# Mutating a nanobody against a Rhodobacterales histidine kinase

The target is a histidine kinase from Rhodobacterales, possibly a single domain of it.

Target sequence: MKIRDVLKAKAQRALVTLPQGETLRAAAERLSQERIGTVVISNDGTQADGILSERDIVRRLASEGAGALERKVEEVMTRNVITCDPDETLDAALATMTDGRFRHMPVVEGGGMIGILSLGDAVKARLDEVAYERDAMEEMIKGH

Starting nanobody binder, numbered sequentially along the chain: EVQLVESGGGLVQAGGSLRLSCVASGITIGNGIFAWYRQPPGNERDWVATIWRDFIAYADSVKGRFTVSRDNAKNTLYLQMNSLEPEDTATYYCWDVLRNIWGQGTLVTVSS

Nothing here was measured: all structures and outcomes are computed predictions.

## Round 1: R53F

What is the predicted consequence of R53F for binding?

It becomes weaker. The binder's Arg53, in CDR2, forms a salt bridge with target Glu54 and hydrogen bonds to the backbone of Leu31 and Ile36. Phenylalanine lies against target Ser32 and Arg35 but cannot make those polar bonds, which probably explains why the starting design stays ahead.

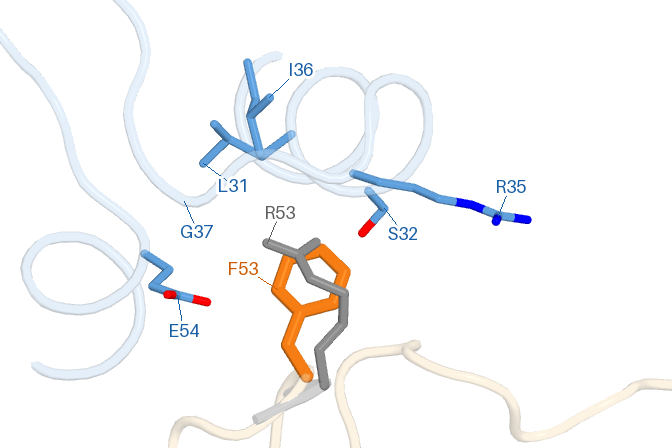
R53F near target Leu31, Arg35, Ile36 and Glu54, with the old side chain gray, the new one orange and target residues blue. The close-ups each come from a single predicted structure, whose polar contacts are dashed; some don't hold up in repeat predictions, and the text doesn't count them.

## Round 2: F34L

Is the F34L variant predicted to bind more strongly or more weakly?

More strongly, and it becomes the parent sequence. Neither side chain at this CDR1 position keeps steady contact with the target, so the effect is presumably indirect. Elsewhere, the binder's Leu98 gains contact with target Leu69.

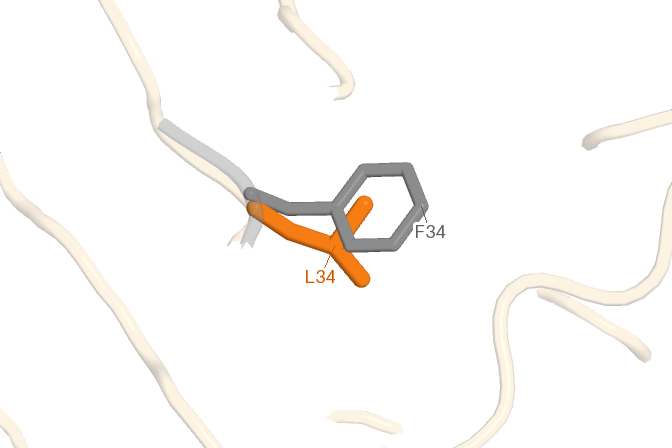
F34L, with no target residue close enough to draw.

## Round 3: F55A

What is the predicted verdict on F55A?

Highly detrimental, so it is dropped. The binder's Phe55, in CDR2, covers target Glu54, Arg55 and Val58, while alanine misses Val58. Despite new packing elsewhere, hydrogen bonds vanish between binder Tyr37 and the target's Leu61 backbone, and between binder Trp52 and target Ser32. In this setting, removing the ring seems to shift the wider interface.

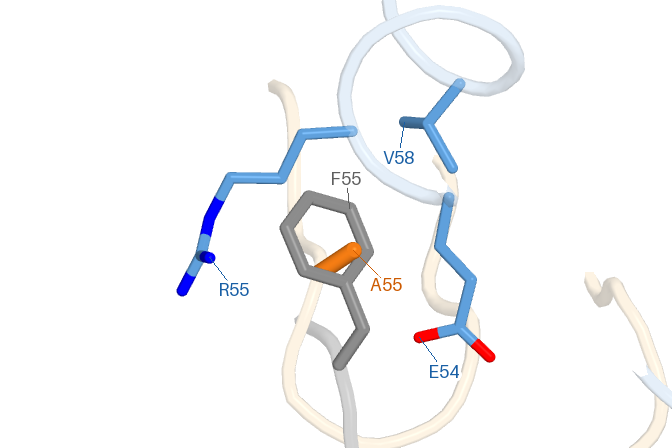
F55A beside target Glu54, Arg55 and Val58.

## Round 4: N31T

How would you judge N31T for binding the target?

Neutral: predicted binding is flat, and the parent sequence stands. The binder's Asn31, in CDR1, only grazes target Arg35, and threonine only grazes Ser32, so little appears to be gained or lost.

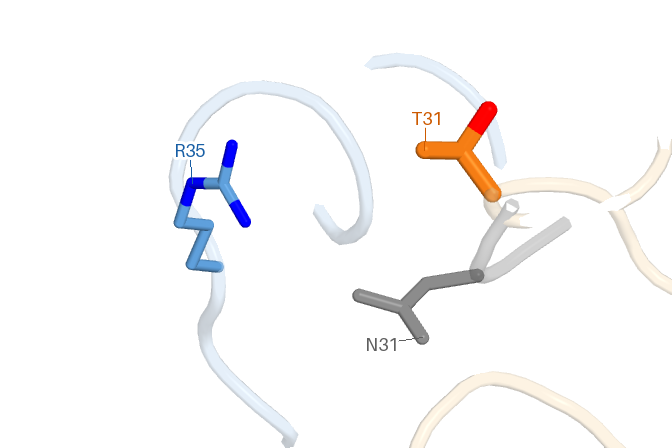
N31T near target Arg35.

## Round 5: R53F

What is the expected effect of R53F now that the binder carries Leu34?

It is expected to diminish binding and is not kept. Contact with target Ser32 again seems poor compensation for the salt bridge to Glu54 and the hydrogen bond to Ile36. The binder's Trp52 also loses touch with target Val58.

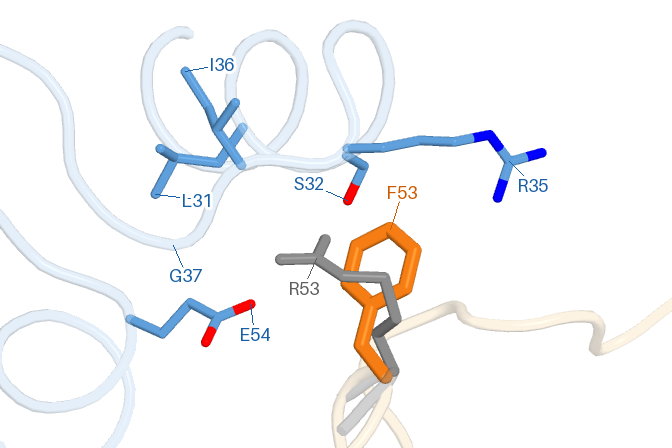
R53F among target Leu31, Ser32, Arg35, Ile36 and Glu54.

## Round 6: N31T/W52F/R53F

Does N31T/W52F/R53F improve predicted binding?

Yes, and all three mutations enter the parent sequence. At CDR2 position 52, phenylalanine gives up tryptophan's hydrogen bond to target Ser32 but still fills the largely hydrophobic patch of Ala28, Leu31, Glu54, Ile57 and Val58. The binder's Thr31 now bonds to Ser32 through both backbone and side chain, and touches Arg35. Its Phe53 spreads across target Leu31, Glu54 and the loop of Arg35, Ile36 and Gly37.

Perhaps the smaller ring at 52 lets its neighbours settle in. Neither N31T nor R53F helps alone and W52F is never tested alone, so the credit belongs to the combination.

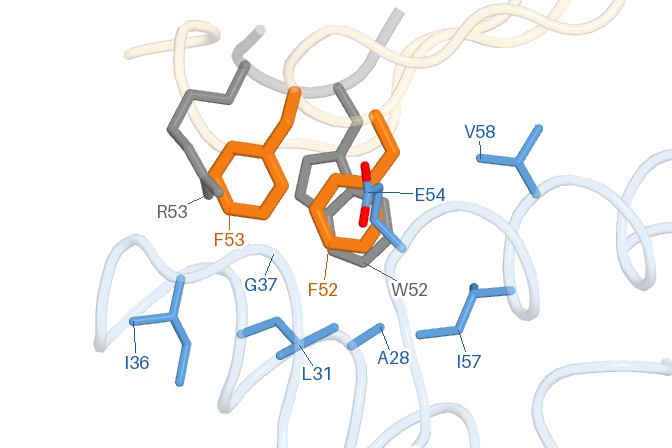
W52F and R53F against target Ala28, Leu31, Ile36, Glu54, Ile57 and Val58.

## Round 7: F53L/F55I/V97I

What does F53L/F55I/V97I do to predicted binding?

It weakens it, and the set is discarded. The binder's Leu53 loses the target loop, Ile55 lacks the contact Phe55 has with target Arg59, and Ile97, in CDR3, gives up valine's packing against target Leu61. Binder Asp54 gains a backbone hydrogen bond to target Glu54, but their negative charges come close. The blame cannot be assigned to one mutation.

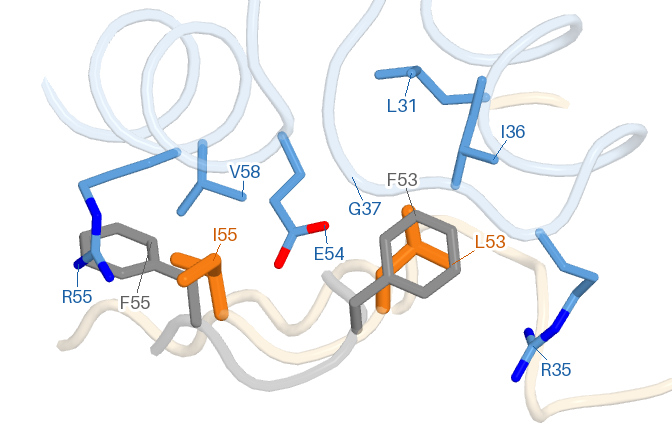
F53L and F55I near target Leu31, Arg35, Glu54, Arg55 and Val58.

## Round 8: F55L

Which word fits the predicted binding of F55L, stronger or weaker?

Weaker, by a wide margin, so Phe55 stays. Leucine keeps target Glu54, Arg55 and Val58 but not Arg59, and binder Phe53 slips off target Gly37. These modest changes do not account for so large a drop.

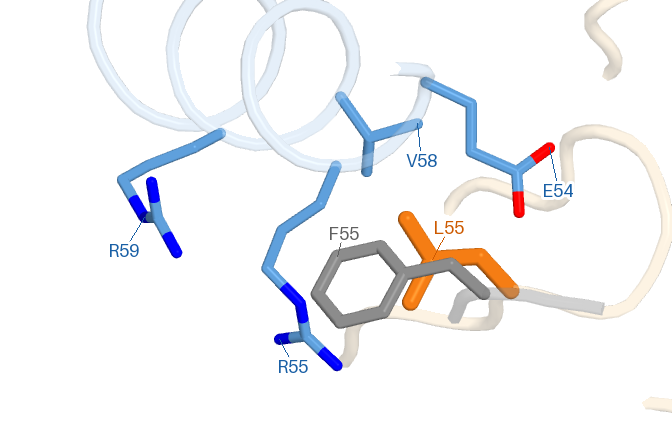
F55L beside target Glu54, Arg55, Val58 and Arg59.

## Round 9: V97T

What is the computed verdict on V97T?

Neutral, and valine is retained. Threonine has a similar branched shape and still rests against target Leu61, which may be why its hydroxyl is tolerated. The binder's Thr31 loses contact with target Arg35 at no evident cost.

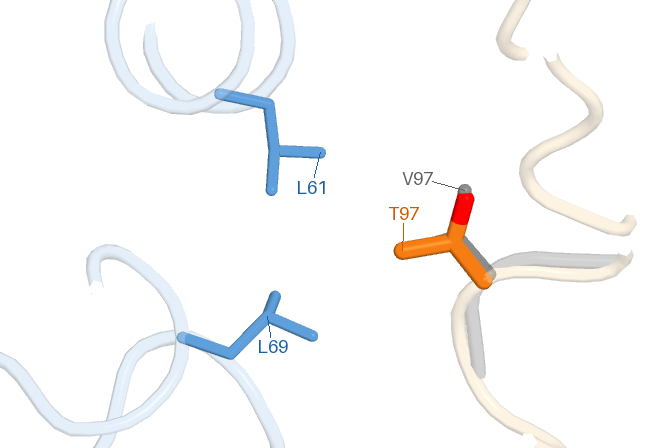
V97T near target Leu61 and Leu69.

## Round 10: F52Y

How would you rate F52Y for binding the target?

Very unfavourable: predicted binding falls sharply, and Phe52 stays. The variant cannot be placed reliably on the target, so its contacts are unknown. Since the larger tryptophan fits earlier designs, bulk is an unlikely cause. More plausibly, tyrosine points a hydroxyl into the hydrophobic patch around target Leu31 and Ile57.

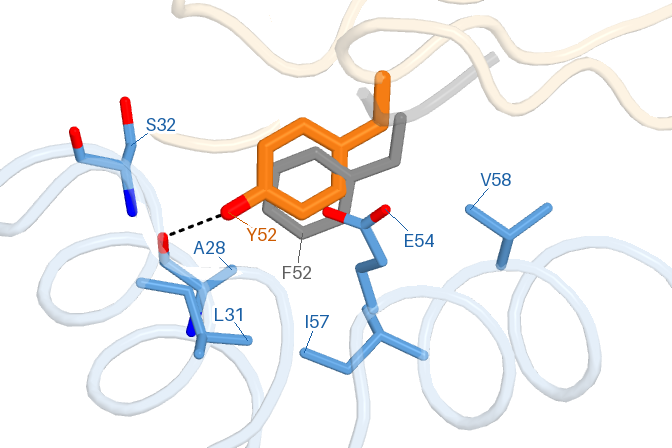
F52Y with target Ala28, Leu31, Ser32, Glu54, Ile57 and Val58.

## Round 11: T31A/F53S/F55Y

In short, what effect is expected from T31A/F53S/F55Y?

It is expected to diminish binding greatly, and none of it is kept. The binder's Ala31 loses the hydrogen bonds to target Ser32, Ser53 is too small to cover the target loop, and Tyr55 touches only target Arg55 and Val58. Any of these losses could contribute.

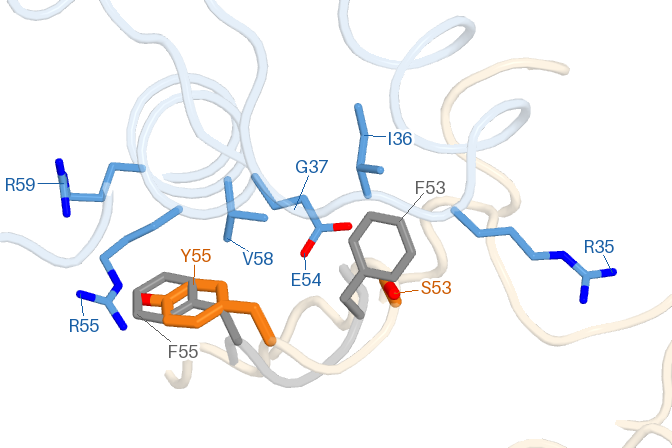
F53S and F55Y near target Arg35, Ile36, Glu54, Arg55 and Val58.

## Round 12: V97N

Does V97N improve predicted binding?

No, it makes it much worse and is dropped. Valine sits against target Leu61, whereas the asparagine variant yields no trustworthy arrangement of the complex. Given that threonine is tolerated, the trouble may be asparagine's greater polarity or its lack of branching next to the backbone.

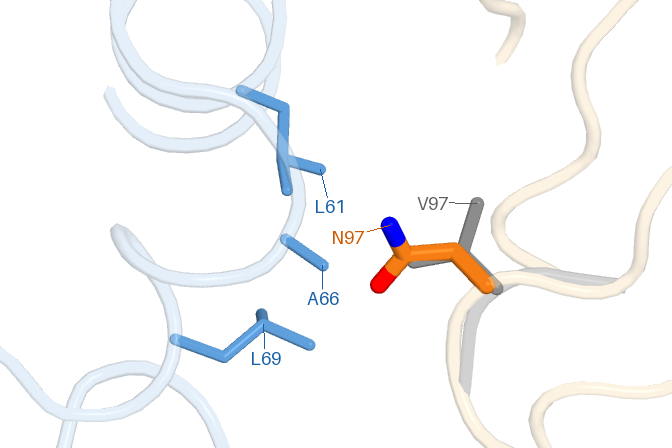
V97N laid onto the earlier design's pose, near target Leu61, Ala66 and Leu69.

## Round 13: F55W

What consequence does F55W have for modelled binding?

It becomes far weaker, leaving the parent sequence unchanged. Although larger than phenylalanine, tryptophan touches only target Arg55 and Val58, losing Glu54 and Arg59. Its double ring may fit this helix surface poorly.

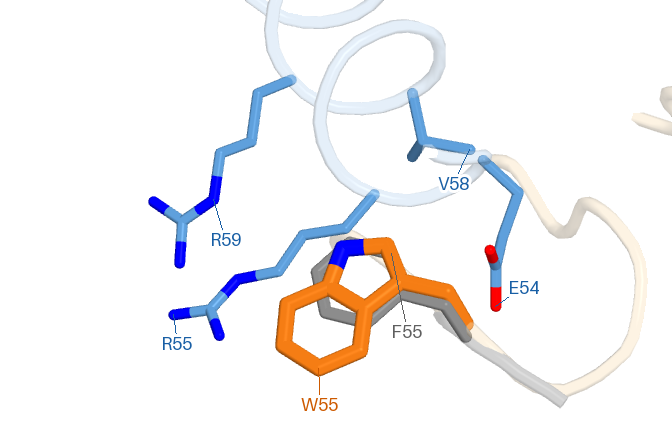
F55W beside target Glu54, Arg55, Val58 and Arg59.

## Round 14: F55A

On the present parent sequence, is F55A predicted to bind more strongly or more weakly?

More strongly, and it is carried forward. Alanine touches target Glu54, Arg55 and Val58. Arg59 is lost, as are the contacts of binder Thr50 and Phe52 with target Val58 and of binder Val97 with target Leu61, so the contacts do not explain the gain. The same mutation fares badly in round 3, which suggests that its effect depends on the residues since changed at 31, 52 and 53.

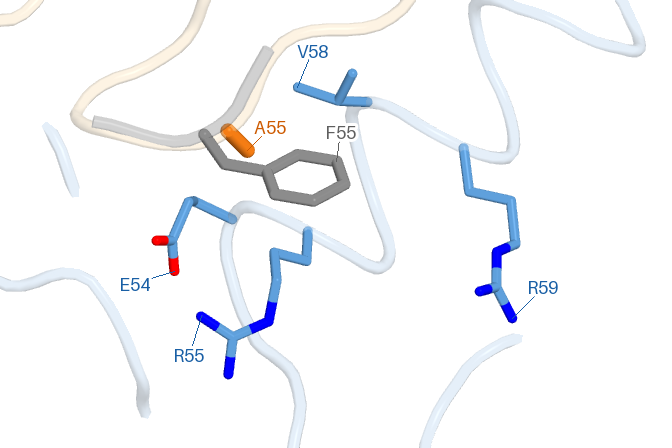
F55A beside target Glu54, Arg55, Val58 and Arg59.

## Round 15: G32A

What is the predicted verdict on G32A?

Neutral, so glycine remains. The binder's Gly32, in CDR1, only brushes target Ser32, and alanine makes no lasting contact. The added methyl apparently has little to act on.

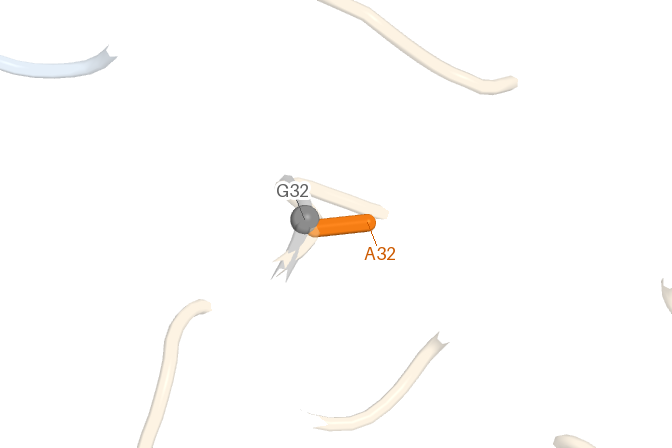
G32A, with no target residue near enough to draw.

## Round 16: D54E

What verdict would you give D54E?

Neutral: predicted binding holds level, and aspartate stays. Either acid at this CDR2 position of the binder hardly meets the target's Glu54, and the swap preserves the negative charge.

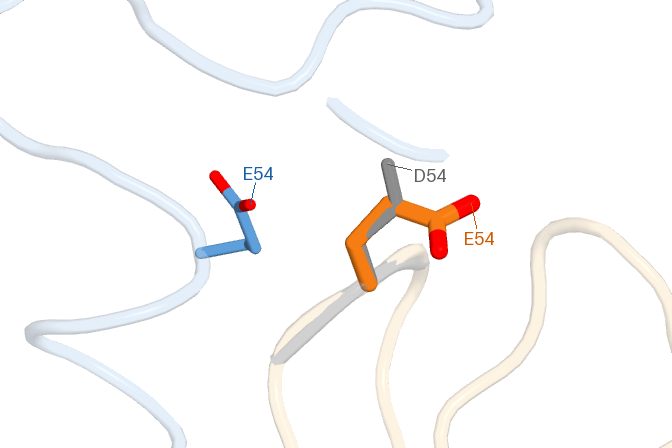
The binder's D54E near the target's Glu54.

## Round 17: I33L

What is the expected effect of I33L on binding?

It is expected to have essentially none and is not adopted. Both hydrophobic isomers at this CDR1 position lean on target Leu61. A new contact between binder Phe53 and target Ser32 brings no clear benefit.

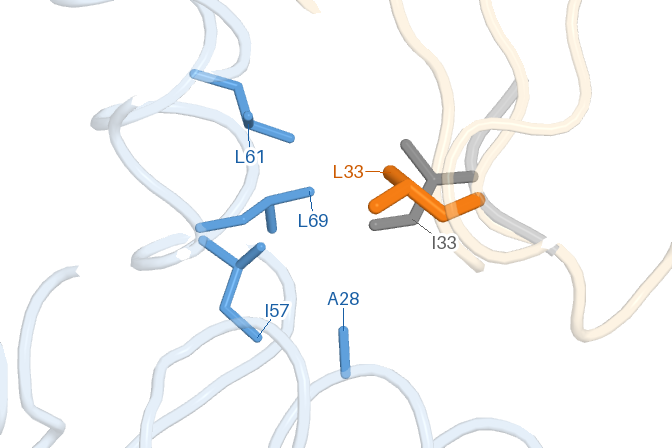
I33L near target Ala28, Ile57, Leu61 and Leu69.

## What the target asks of a binder

The best design carries N31T/F34L/W52F/R53F/F55A. It is predicted to bind far better than the starting nanobody, with a confidently modelled interface.

Final sequence: EVQLVESGGGLVQAGGSLRLSCVASGITIGTGILAWYRQPPGNERDWVATIFFDAIAYADSVKGRFTVSRDNAKNTLYLQMNSLEPEDTATYYCWDVLRNIWGQGTLVTVSS

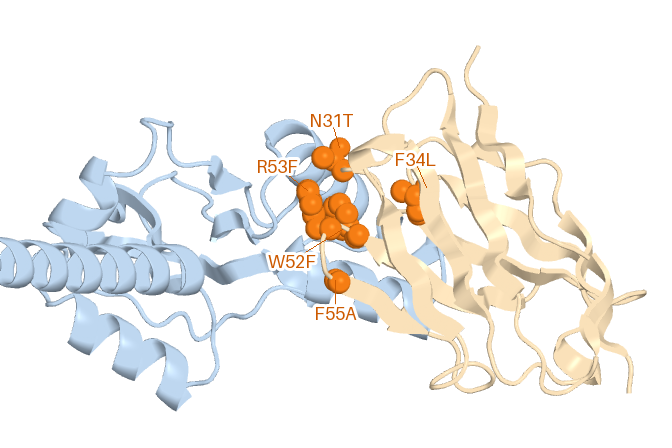
The whole final complex, with the target pale blue, the binder pale orange and side chains that differ from the start as orange spheres.

The predictions favor a largely hydrophobic interface centred on CDR2. Binder Phe52 fills the patch around target Ala28, Leu31 and Ile57, Phe53 covers the loop at Arg35 and Ile36, and Thr31 hydrogen bonds to Ser32. These three succeed as a set; beside Trp52 and Asn31, position 53 does better as arginine. With the set in place, alanine is preferred at 55, with phenylalanine next. Leucine is favored at 34, apparently indirectly.

Hydrophobic binder residues complete the interface: isoleucine or leucine at 33 on target Leu61, Trp47 on Ala62, Trp95 on Ala66, and Leu98 on Ala28, Glu29 and Leu69, although the last three are never varied. Position 97 accepts valine or threonine, and conservative swaps at 32 and 54 matter little.

The predictions argue against tyrosine at 52, asparagine at 97, leucine or tryptophan at 55, and assuming that a mutation will behave the same way once its neighbours change.